# A nanobody meets ribosomal protein bL9

The target is large ribosomal subunit protein bL9 from Deinococcus radiodurans: MQVILLEPSRLGKTGEVVSVKDGYARNWLIPQGLAVSATRTNMKTLEAQLRSIEKRQAQEKAVAEDLASRLNGVAVELSVRAGEGKIYGAVTHQDVANSLDQLGFDVDRRKIDMPKTVKEVGEYDIAYRAHPEVTIPMKLVVHAAK

The starting nanobody, numbered sequentially along its chain like the target, is: QGQLVESGGGLVQPGGSLRLSCADAGSILSSSQNAWYRQAPGKERELVARISRLGLTDYADFVKGRFTISRDNAKSTLYLQMNSLKPEDTAMYYCARFDRRGDERYDYWGQGTRVTVSA

In silico complex, binder last:
């Protein structure tokens, strides 16, 4: 008997169609609300839901790839107070996000990959994880302010 | 909030139709599974129809295509369209919501709406 899973389990993930013994489906999975029968109506509904999810995921990836093309070659430049090459304090993820915002890029600071501690002037390799499949390499350039 | 309020019951002739509604005042029904149950006098409460968060449905065998469960998430309302009603469908009809948290199941029930099918 084929059933559609309604919750994750050792049988599979939510929305997965699996074959199980008829008694297991009729006497346990379905009465417990863990699955429903793979009827024609349920399969059509499931297919529509999966297409909607795939379309949304493709759109999200396309947006991330567009951002990658616009950020290609962009250097994030920050001028900070420093003495002997060391800055007062540290450059933070928020500082980088603010600089990107000033350049017209709306980014999530939690997705910026940079060294834990940026306390010196210089160049640093950083990245923006725009999407699980799209990571954008960038440069952080820290200058001493006058 | 888990308060469910049924409406749309009444007296109808055999072969007639009714549409039951269930409102969830202050909660989104799409967060769990929703169901309609019924109980005739002297009988056990029995499943009529169930709908999952994904809109997947399951019907009791006695429904035989006569009833349709549906949900309007924007209005937080569950429906049961009942066609070709028979005297055997006479019962109190209850709206239910089932939540799972791990292995624990939490059931929320409405007060019921009466359906009477008689000549």
């Amino acid at each position: 008997m084929q059933v559609i899973l309604l919750e994750p389990s050792r049988l599979g993930k939510t929305g997965e169609v699996v074959s199980v013994k008829d008694g297991y489906a009729r006497n346990w999975l379905i009465p417990q609300g863990l699955a429903v029968s793979a009827t024609r109506t349920n399969m059509k509904t499931l297919e529509a839901q999966l297409r909607s999810i795939e379309k949304r995921q493709a759109q999200e990836k396309a947006v991330a790839e567009d951002l990658a093309s616009r950020l290609n070659g962009v250097a994030v430049e920050l001028s900070v107070r420093a003495g002997e090459g060391k800055i007062y304090g540290a450059v933070t993820h928020q500082d980088v996000a603010n600089s990107l915002d000033q350049l017209g890029f709306d980014v999530d600071r939690r997705k910026i990959d940079m060294p834990k501690t940026v306390k010196e002037v210089g160049e640093y390799d950083i990245a923006y994880r725009a999407h699980p499949e799209v990571t954008i390499p960038m440069k952080l350039v820290v200058h001493a302010a006058k | 909030q888990g308060q469910l309020v049924e409406s749309g019951g009444g007296l109808v002739q055999p072969g007639g139709s009714l549409r039951l509604s269930c409102a969830d005042a202050g909660s989104i029904l799409s967060s769990s599974q929703n169901a309609w149950y019924r109980q005739a006098p002297g009988k056990e409460r029995e499943l009529v129809a169930r709908i999952s968060r994904l809109g997947l449905t399951d019907y009791a065998d006695f429904v035989k295509g006569r009833f349709t469960i549906s949900r309007d998430n924007a209005k937080s309302t569950l429906y049961l369209q009942m066609n070709s009603l028979k005297p055997e469908d006479t019962a109190m009809y209850y709206c239910a919501r089932f939540d799972r948290r791990g292995d624990e199941r939490y059931d929320y029930w409405g007060q019921g709406t009466r359906v009477t099918v008689s000549a």

Every structure and binding outcome here comes from prediction, with nothing measured experimentally.

## 1. What does Q33H+R100M do?

Q33H+R100M weakens the modelled interaction relative to the starting nanobody, our first reference. There, Q33 in CDR1 hydrogen-bonds to the backbone of target G33, while R100 in CDR3 bonds to the backbone of target Q32 and rests against E7 and L34. Losing those bonds could matter, but the new pose is too uncertain to tell.

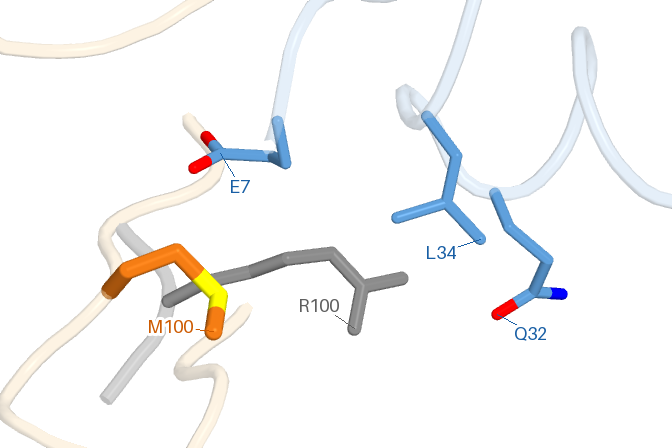
R100M near target E7, Q32 and L34, with the old side chain gray, the new one orange and target residues blue. Only one of the repeated predictions is pictured each time, with dashes for its possible hydrogen bonds; the text follows the consensus of the predictions, so the two can differ.

## 2. How does I28L+S31I+T57I fare?

With I28L+S31I+T57I, the modelled interaction gets weaker. The binder's I28 and S31 have no consistent contacts in the reference, whereas T57 in CDR2 hydrogen-bonds to target N42 through backbone and side chain. Isoleucine lacks threonine's hydroxyl, but without a reliable pose, no single change can be blamed.

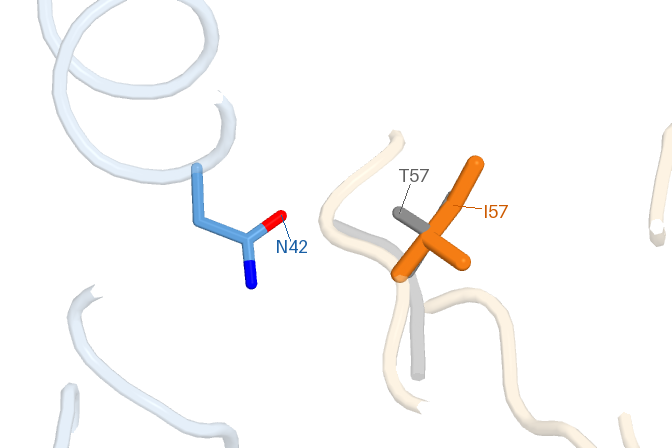
T57I beside target N42.

## 3. What comes of Q33N+D99E?

Q33N+D99E leaves the modelled interaction about as strong as before, and the reference stays. Asparagine shortens the amide side chain that reaches target G33, and glutamate lengthens a CDR3 acid with no regular partner. Both preserve the chemistry, although where this design sits is unclear.

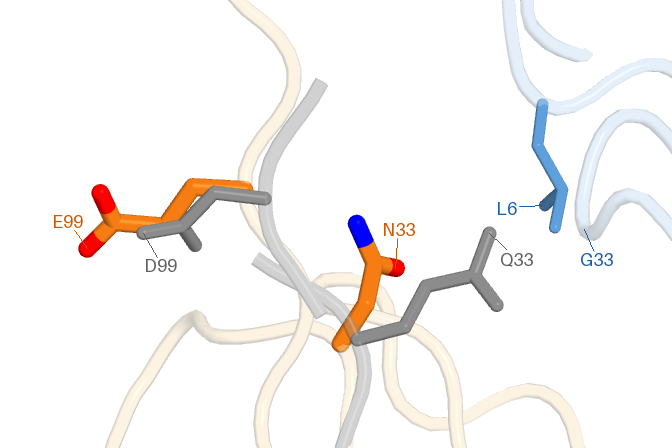
Q33N+D99E with target L6 and G33.

## 4. What about I28N?

I28N makes little difference to the predicted strength and is not kept. Neither side chain consistently touches the target. Elsewhere, binder R50 and R105 gain hydrogen bonds to the backbone of target P31, while binder T57 and R100 lose side-chain bonds, perhaps an even trade.

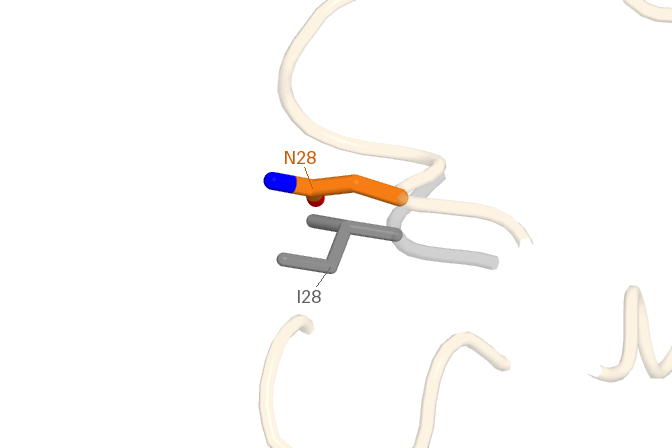
I28N, with no target residue close enough to draw.

## 5. Where does R50M+L56H+R105N lead?

R50M+L56H+R105N leads to a weaker modelled interaction and an uncertain pose. In the reference, binder L56 nestles among target I4, V36, N42, T45 and L46, binder R50 bonds to the backbone of target I30, and binder R105 only grazes the surface. Histidine may be too polar for leucine's largely hydrophobic patch, and methionine cannot replace arginine's hydrogen bond.

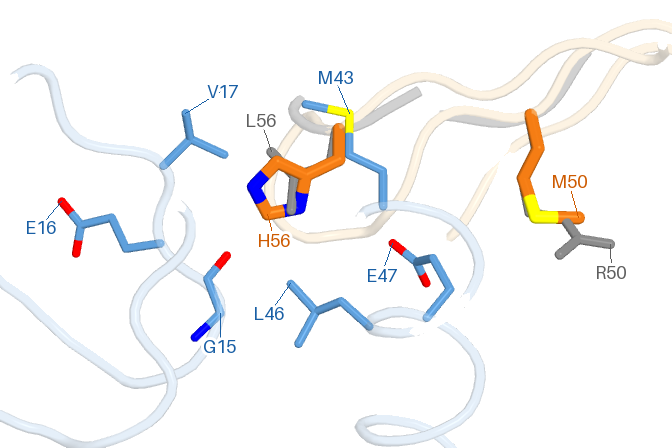
R50M+L56H, with the old binder laid onto the new pose, near target G15, E16, V17, M43, L46 and E47.

## 6. What happens with R50W?

The modelled interaction weakens with R50W alone. A rigid ring system replaces the flexible CDR2 arginine that reaches the backbone of target I30. No dependable pose emerges, but exposed backbone carbonyls plausibly suit arginine's hydrogen-bond donors better.

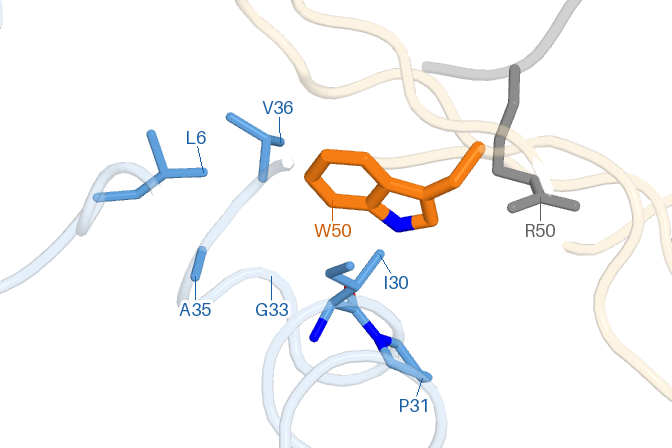
R50W among target L6, I30, P31, G33, A35 and V36.

## 7. How does L29F+T57I+D58E compare?

L29F+T57I+D58E strengthens the modelled interaction and becomes the reference. Where binder D58 merely brushes target I30 and V36, E58 lies against I30 and hydrogen-bonds to both backbone and side chain of target S37. Its extra reach may help, though the changes arrive together.

Binder I57 keeps the backbone bond to target N42, and binder F29 makes no lasting contact. Binder R50 picks up target P31 and G33, while binder R100 loses its bond to target Q32.

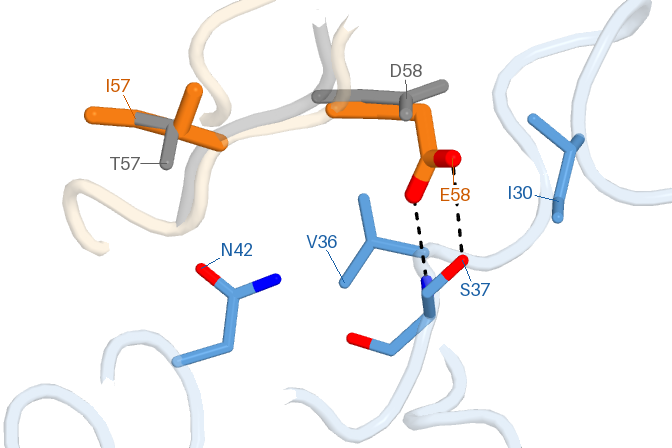
T57I+D58E with target I30, V36, S37 and N42.

## 8. What is the effect of S52L+E58N?

S52L+E58N makes the modelled interaction much weaker, with no trustworthy pose. The binder's small S52 sits against target L6, where leucine may not fit. Asparagine also lacks the length and charge that E58 brings to target S37, so either change could be responsible.

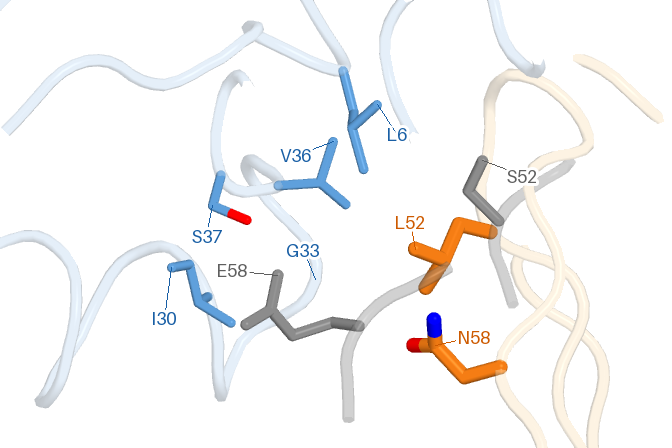
S52L+E58N near target L6, I30, G33, V36 and S37.

## 9. What follows from L56R+R100W+R105Q?

Predicted strength falls sharply with L56R+R100W+R105Q. The design puts a charge where binder L56 meets the hydrophobic patch and removes binder R100's salt bridge with target E7. Binder R105 has only a glancing contact to lose. The first two changes look costly, but the unresolved pose cannot confirm that.

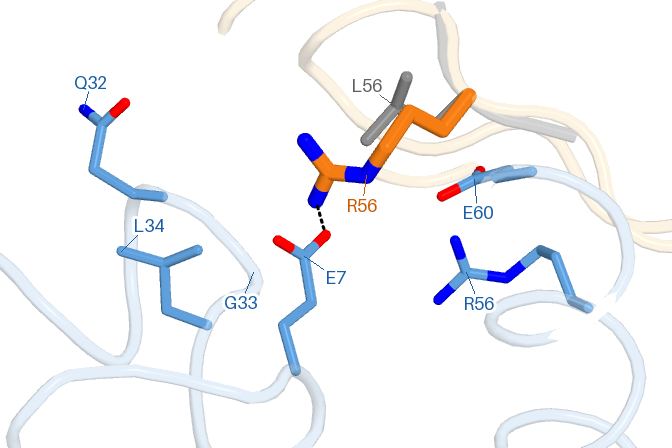
L56R, with the old binder overlaid on the new pose, near target E7, Q32, G33, L34, R56 and E60.

## 10. How does Q33V+I57T turn out?

Q33V+I57T gives a far weaker modelled interaction, and the binder cannot be placed reliably. Valine's side chain cannot reproduce glutamine's hydrogen bond to target G33. Threonine already bonds to target N42 in the starting design, yet its return may also contribute.

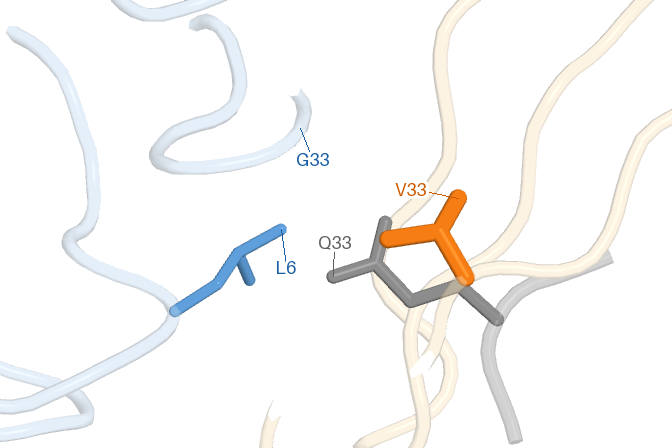
Q33V beside target L6 and G33.

## 11. What does Q33N+E58L+R105Q bring?

Under Q33N+E58L+R105Q, the modelled interaction weakens greatly. Leucine has no polar group to keep binder E58's bonds to target S37, making it a reasonable suspect. However, the pose is doubtful, and the other changes alter side chains that meet target G33 and Q32.

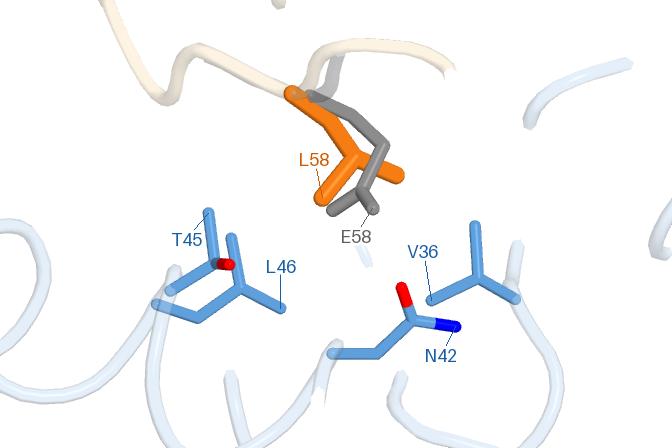
E58L, with the old binder laid onto the new pose, near target V36, N42, T45 and L46.

## 12. What happens with L54A?

L54A weakens the modelled interaction. In the reference, this CDR2 leucine only skims target T45 and Q49, and the alanine design has no settled pose. The contacts do not explain the loss.

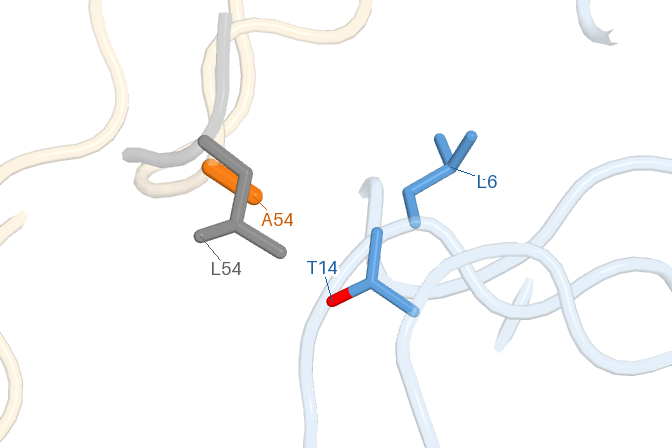
L54A, with the old binder overlaid on the new pose, near target L6 and T14.

## 13. What about reverting with I57T+E58D?

The modelled interaction gets weaker with I57T+E58D. Binder T57 regains its side-chain bond to target N42, but binder D58 misses target S37, and binder R50 loses its contacts with target P31 and G33. Since F29 remains, the comparison shows that I57 and E58 contribute as a pair, without separating them.

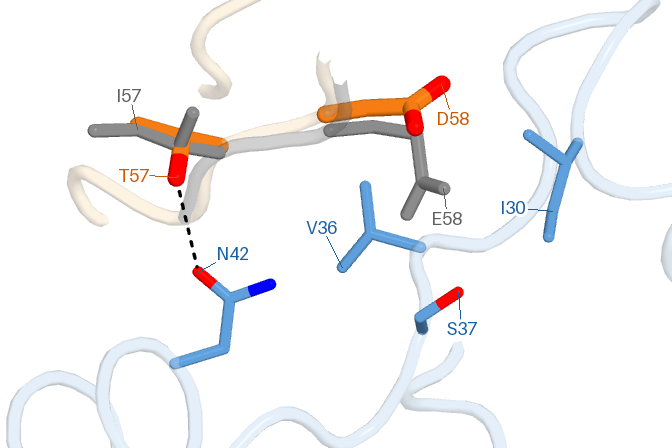
I57T+E58D with target I30, V36, S37 and N42.

## 14. How does Q33T fare?

Q33T lowers the predicted strength. Threonine, probably too short, loses glutamine's bond to the backbone of target G33, and binder R50 slips off that glycine too. New contacts, including a salt bridge from binder R53 to target E7, apparently fail to compensate.

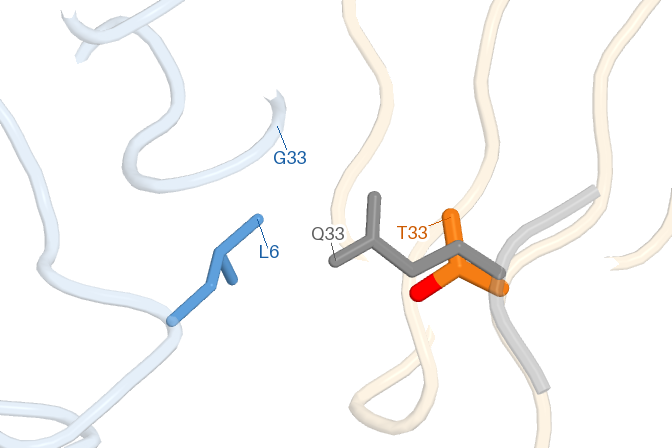
Q33T near target L6 and G33.

## 15. What comes of L54A+R100K?

L54A+R100K makes the modelled interaction stronger and is the new reference. Binder A54 settles against I53 on a target helix, and binder K100 keeps the salt bridge to target E7. Binder D103 now touches target D108, forms a salt bridge with K111 and hydrogen-bonds to Y128.

Because L54A alone is unfavorable, lysine makes the difference in this background, perhaps by letting CDR3 sit differently.

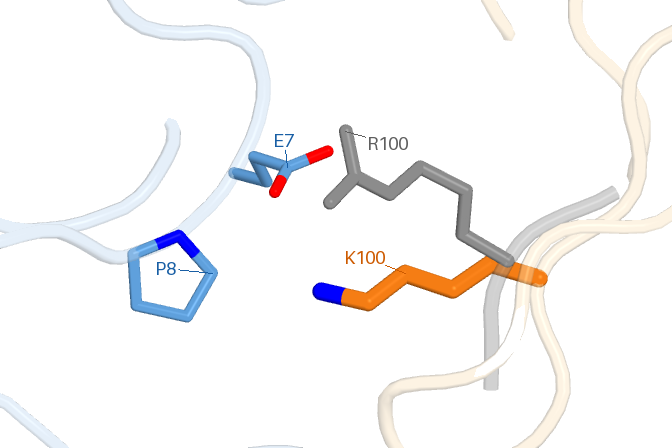
R100K, with the old binder laid onto the new pose, beside target E7 and P8.

## 16. What does L56Y do?

L56Y leaves the modelled interaction much weaker and the pose uncertain. This change isolates the leucine lodged between target strand residues I4 and V36 and helix residues N42, T45 and L46. Tyrosine is larger and has a polar tip. Together with the histidine and arginine designs, it suggests a site suited to a compact, nonpolar side chain.

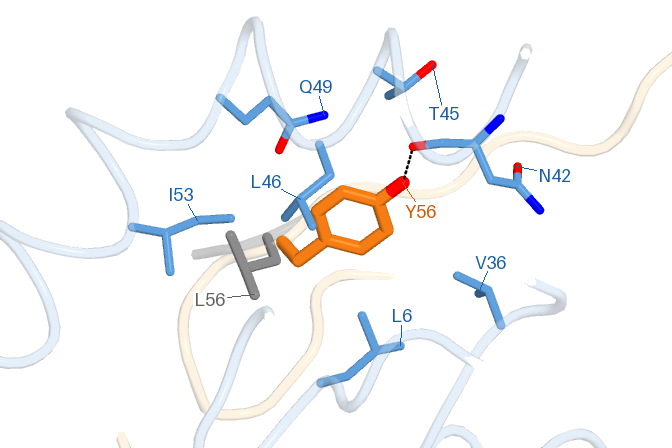
L56Y, with the old binder overlaid on the new pose, among target L6, V36, N42, T45, L46, Q49 and I53.

## 17. Where does R53K+E58D+K100R lead?

R53K+E58D+K100R sharply weakens the modelled interaction. Binder K53 leaves target R56, yet binder D58 manages the bonds to target S37 here, and binder R100 still pairs with target E7. The conspicuous loss is binder D103's hold on target D108, K111 and Y128, despite new framework contacts. That fits a role for K100 without proving it.

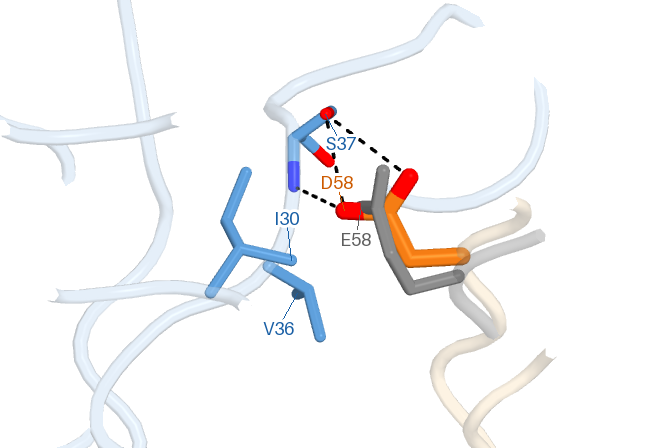
E58D beside target I30, V36 and S37.

## 18. What is the effect of R53Q?

With R53Q, the modelled interaction gets stronger, and this design takes over as the reference. Binder R53 presses against target R56, bringing positive charges together, whereas neutral glutamine hardly meets it. No new contact appears, so relief from repulsion is the likely explanation.

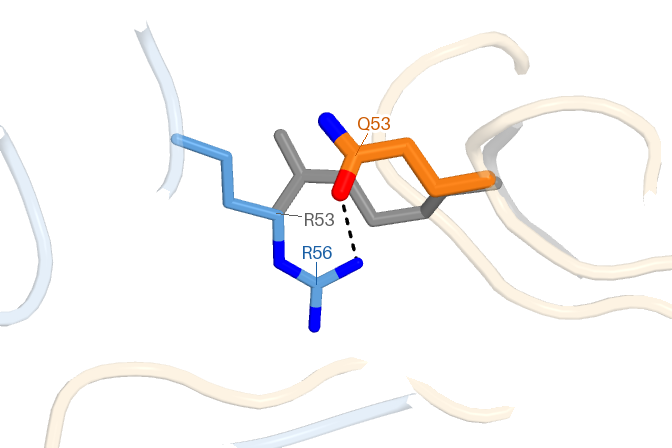
R53Q next to target R56.

## 19. How does A54L+I57T compare?

A54L+I57T weakens the modelled interaction slightly, so the reference stands. Binder A54's snug contact with target Q49 and I53 gives way to leucine's glancing ones, and binder D103 loses its bonds to target K111 and Y128. Added hydrogen bonds, including binder T57's to target N42, may soften the loss.

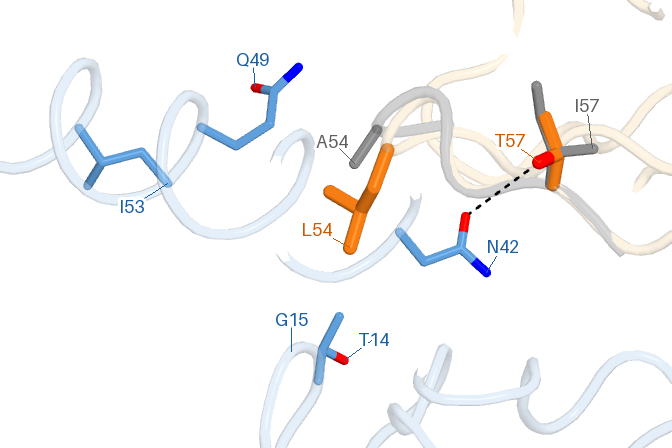
A54L+I57T with target T14, G15, N42, Q49 and I53.

## What does bL9 want from a binder?

The best overall is design 18, carrying L29F+R53Q+L54A+T57I+D58E+R100K: QGQLVESGGGLVQPGGSLRLSCADAGSIFSSSQNAWYRQAPGKERELVARISQAGLIEYADFVKGRFTISRDNAKSTLYLQMNSLKPEDTAMYYCARFDKRGDERYDYWGQGTRVTVSA

Its modelled interaction is much stronger than the starting nanobody's, although the predicted interface is only moderately certain.

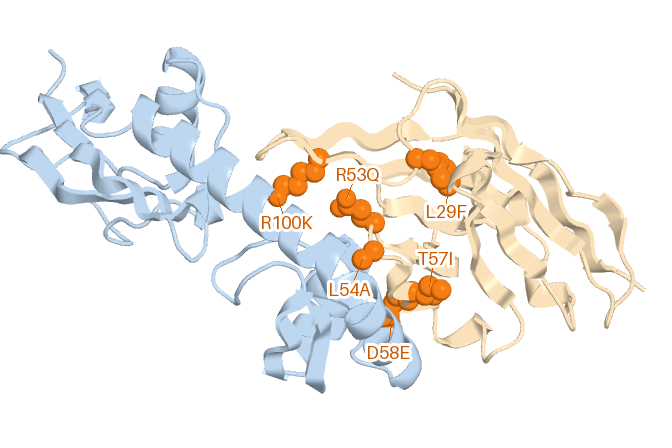
The final complex, with the target pale blue, the binder pale orange and side chains that differ from the start as orange spheres.

The predictions favor an interface centered on CDR2. Binder L56 fills the hydrophobic patch around target I4, V36 and L46, with small side chains nearby: S52 against target L6, and A54 against target Q49 and I53, the alanine being favored only alongside K100. Binder position 57 holds target N42 through its backbone, and isoleucine there does well when paired with a glutamate at 58 reaching target S37.

Around that center, they favor long hydrogen-bond donors, with binder Q33 and R50 reaching the target backbone at G33 and P31. In CDR3, they favor complementary charges, with binder K100 facing target E7 and binder D103 meeting target K111 and Y128.

They argue against a bulky or polar replacement for binder L56, tryptophan at 50, short branched residues at 33, and a positive charge at 53 opposite target R56. Designs that remove the acid at binder position 58 or the positive charge at 100 also do poorly, though always in company with other changes.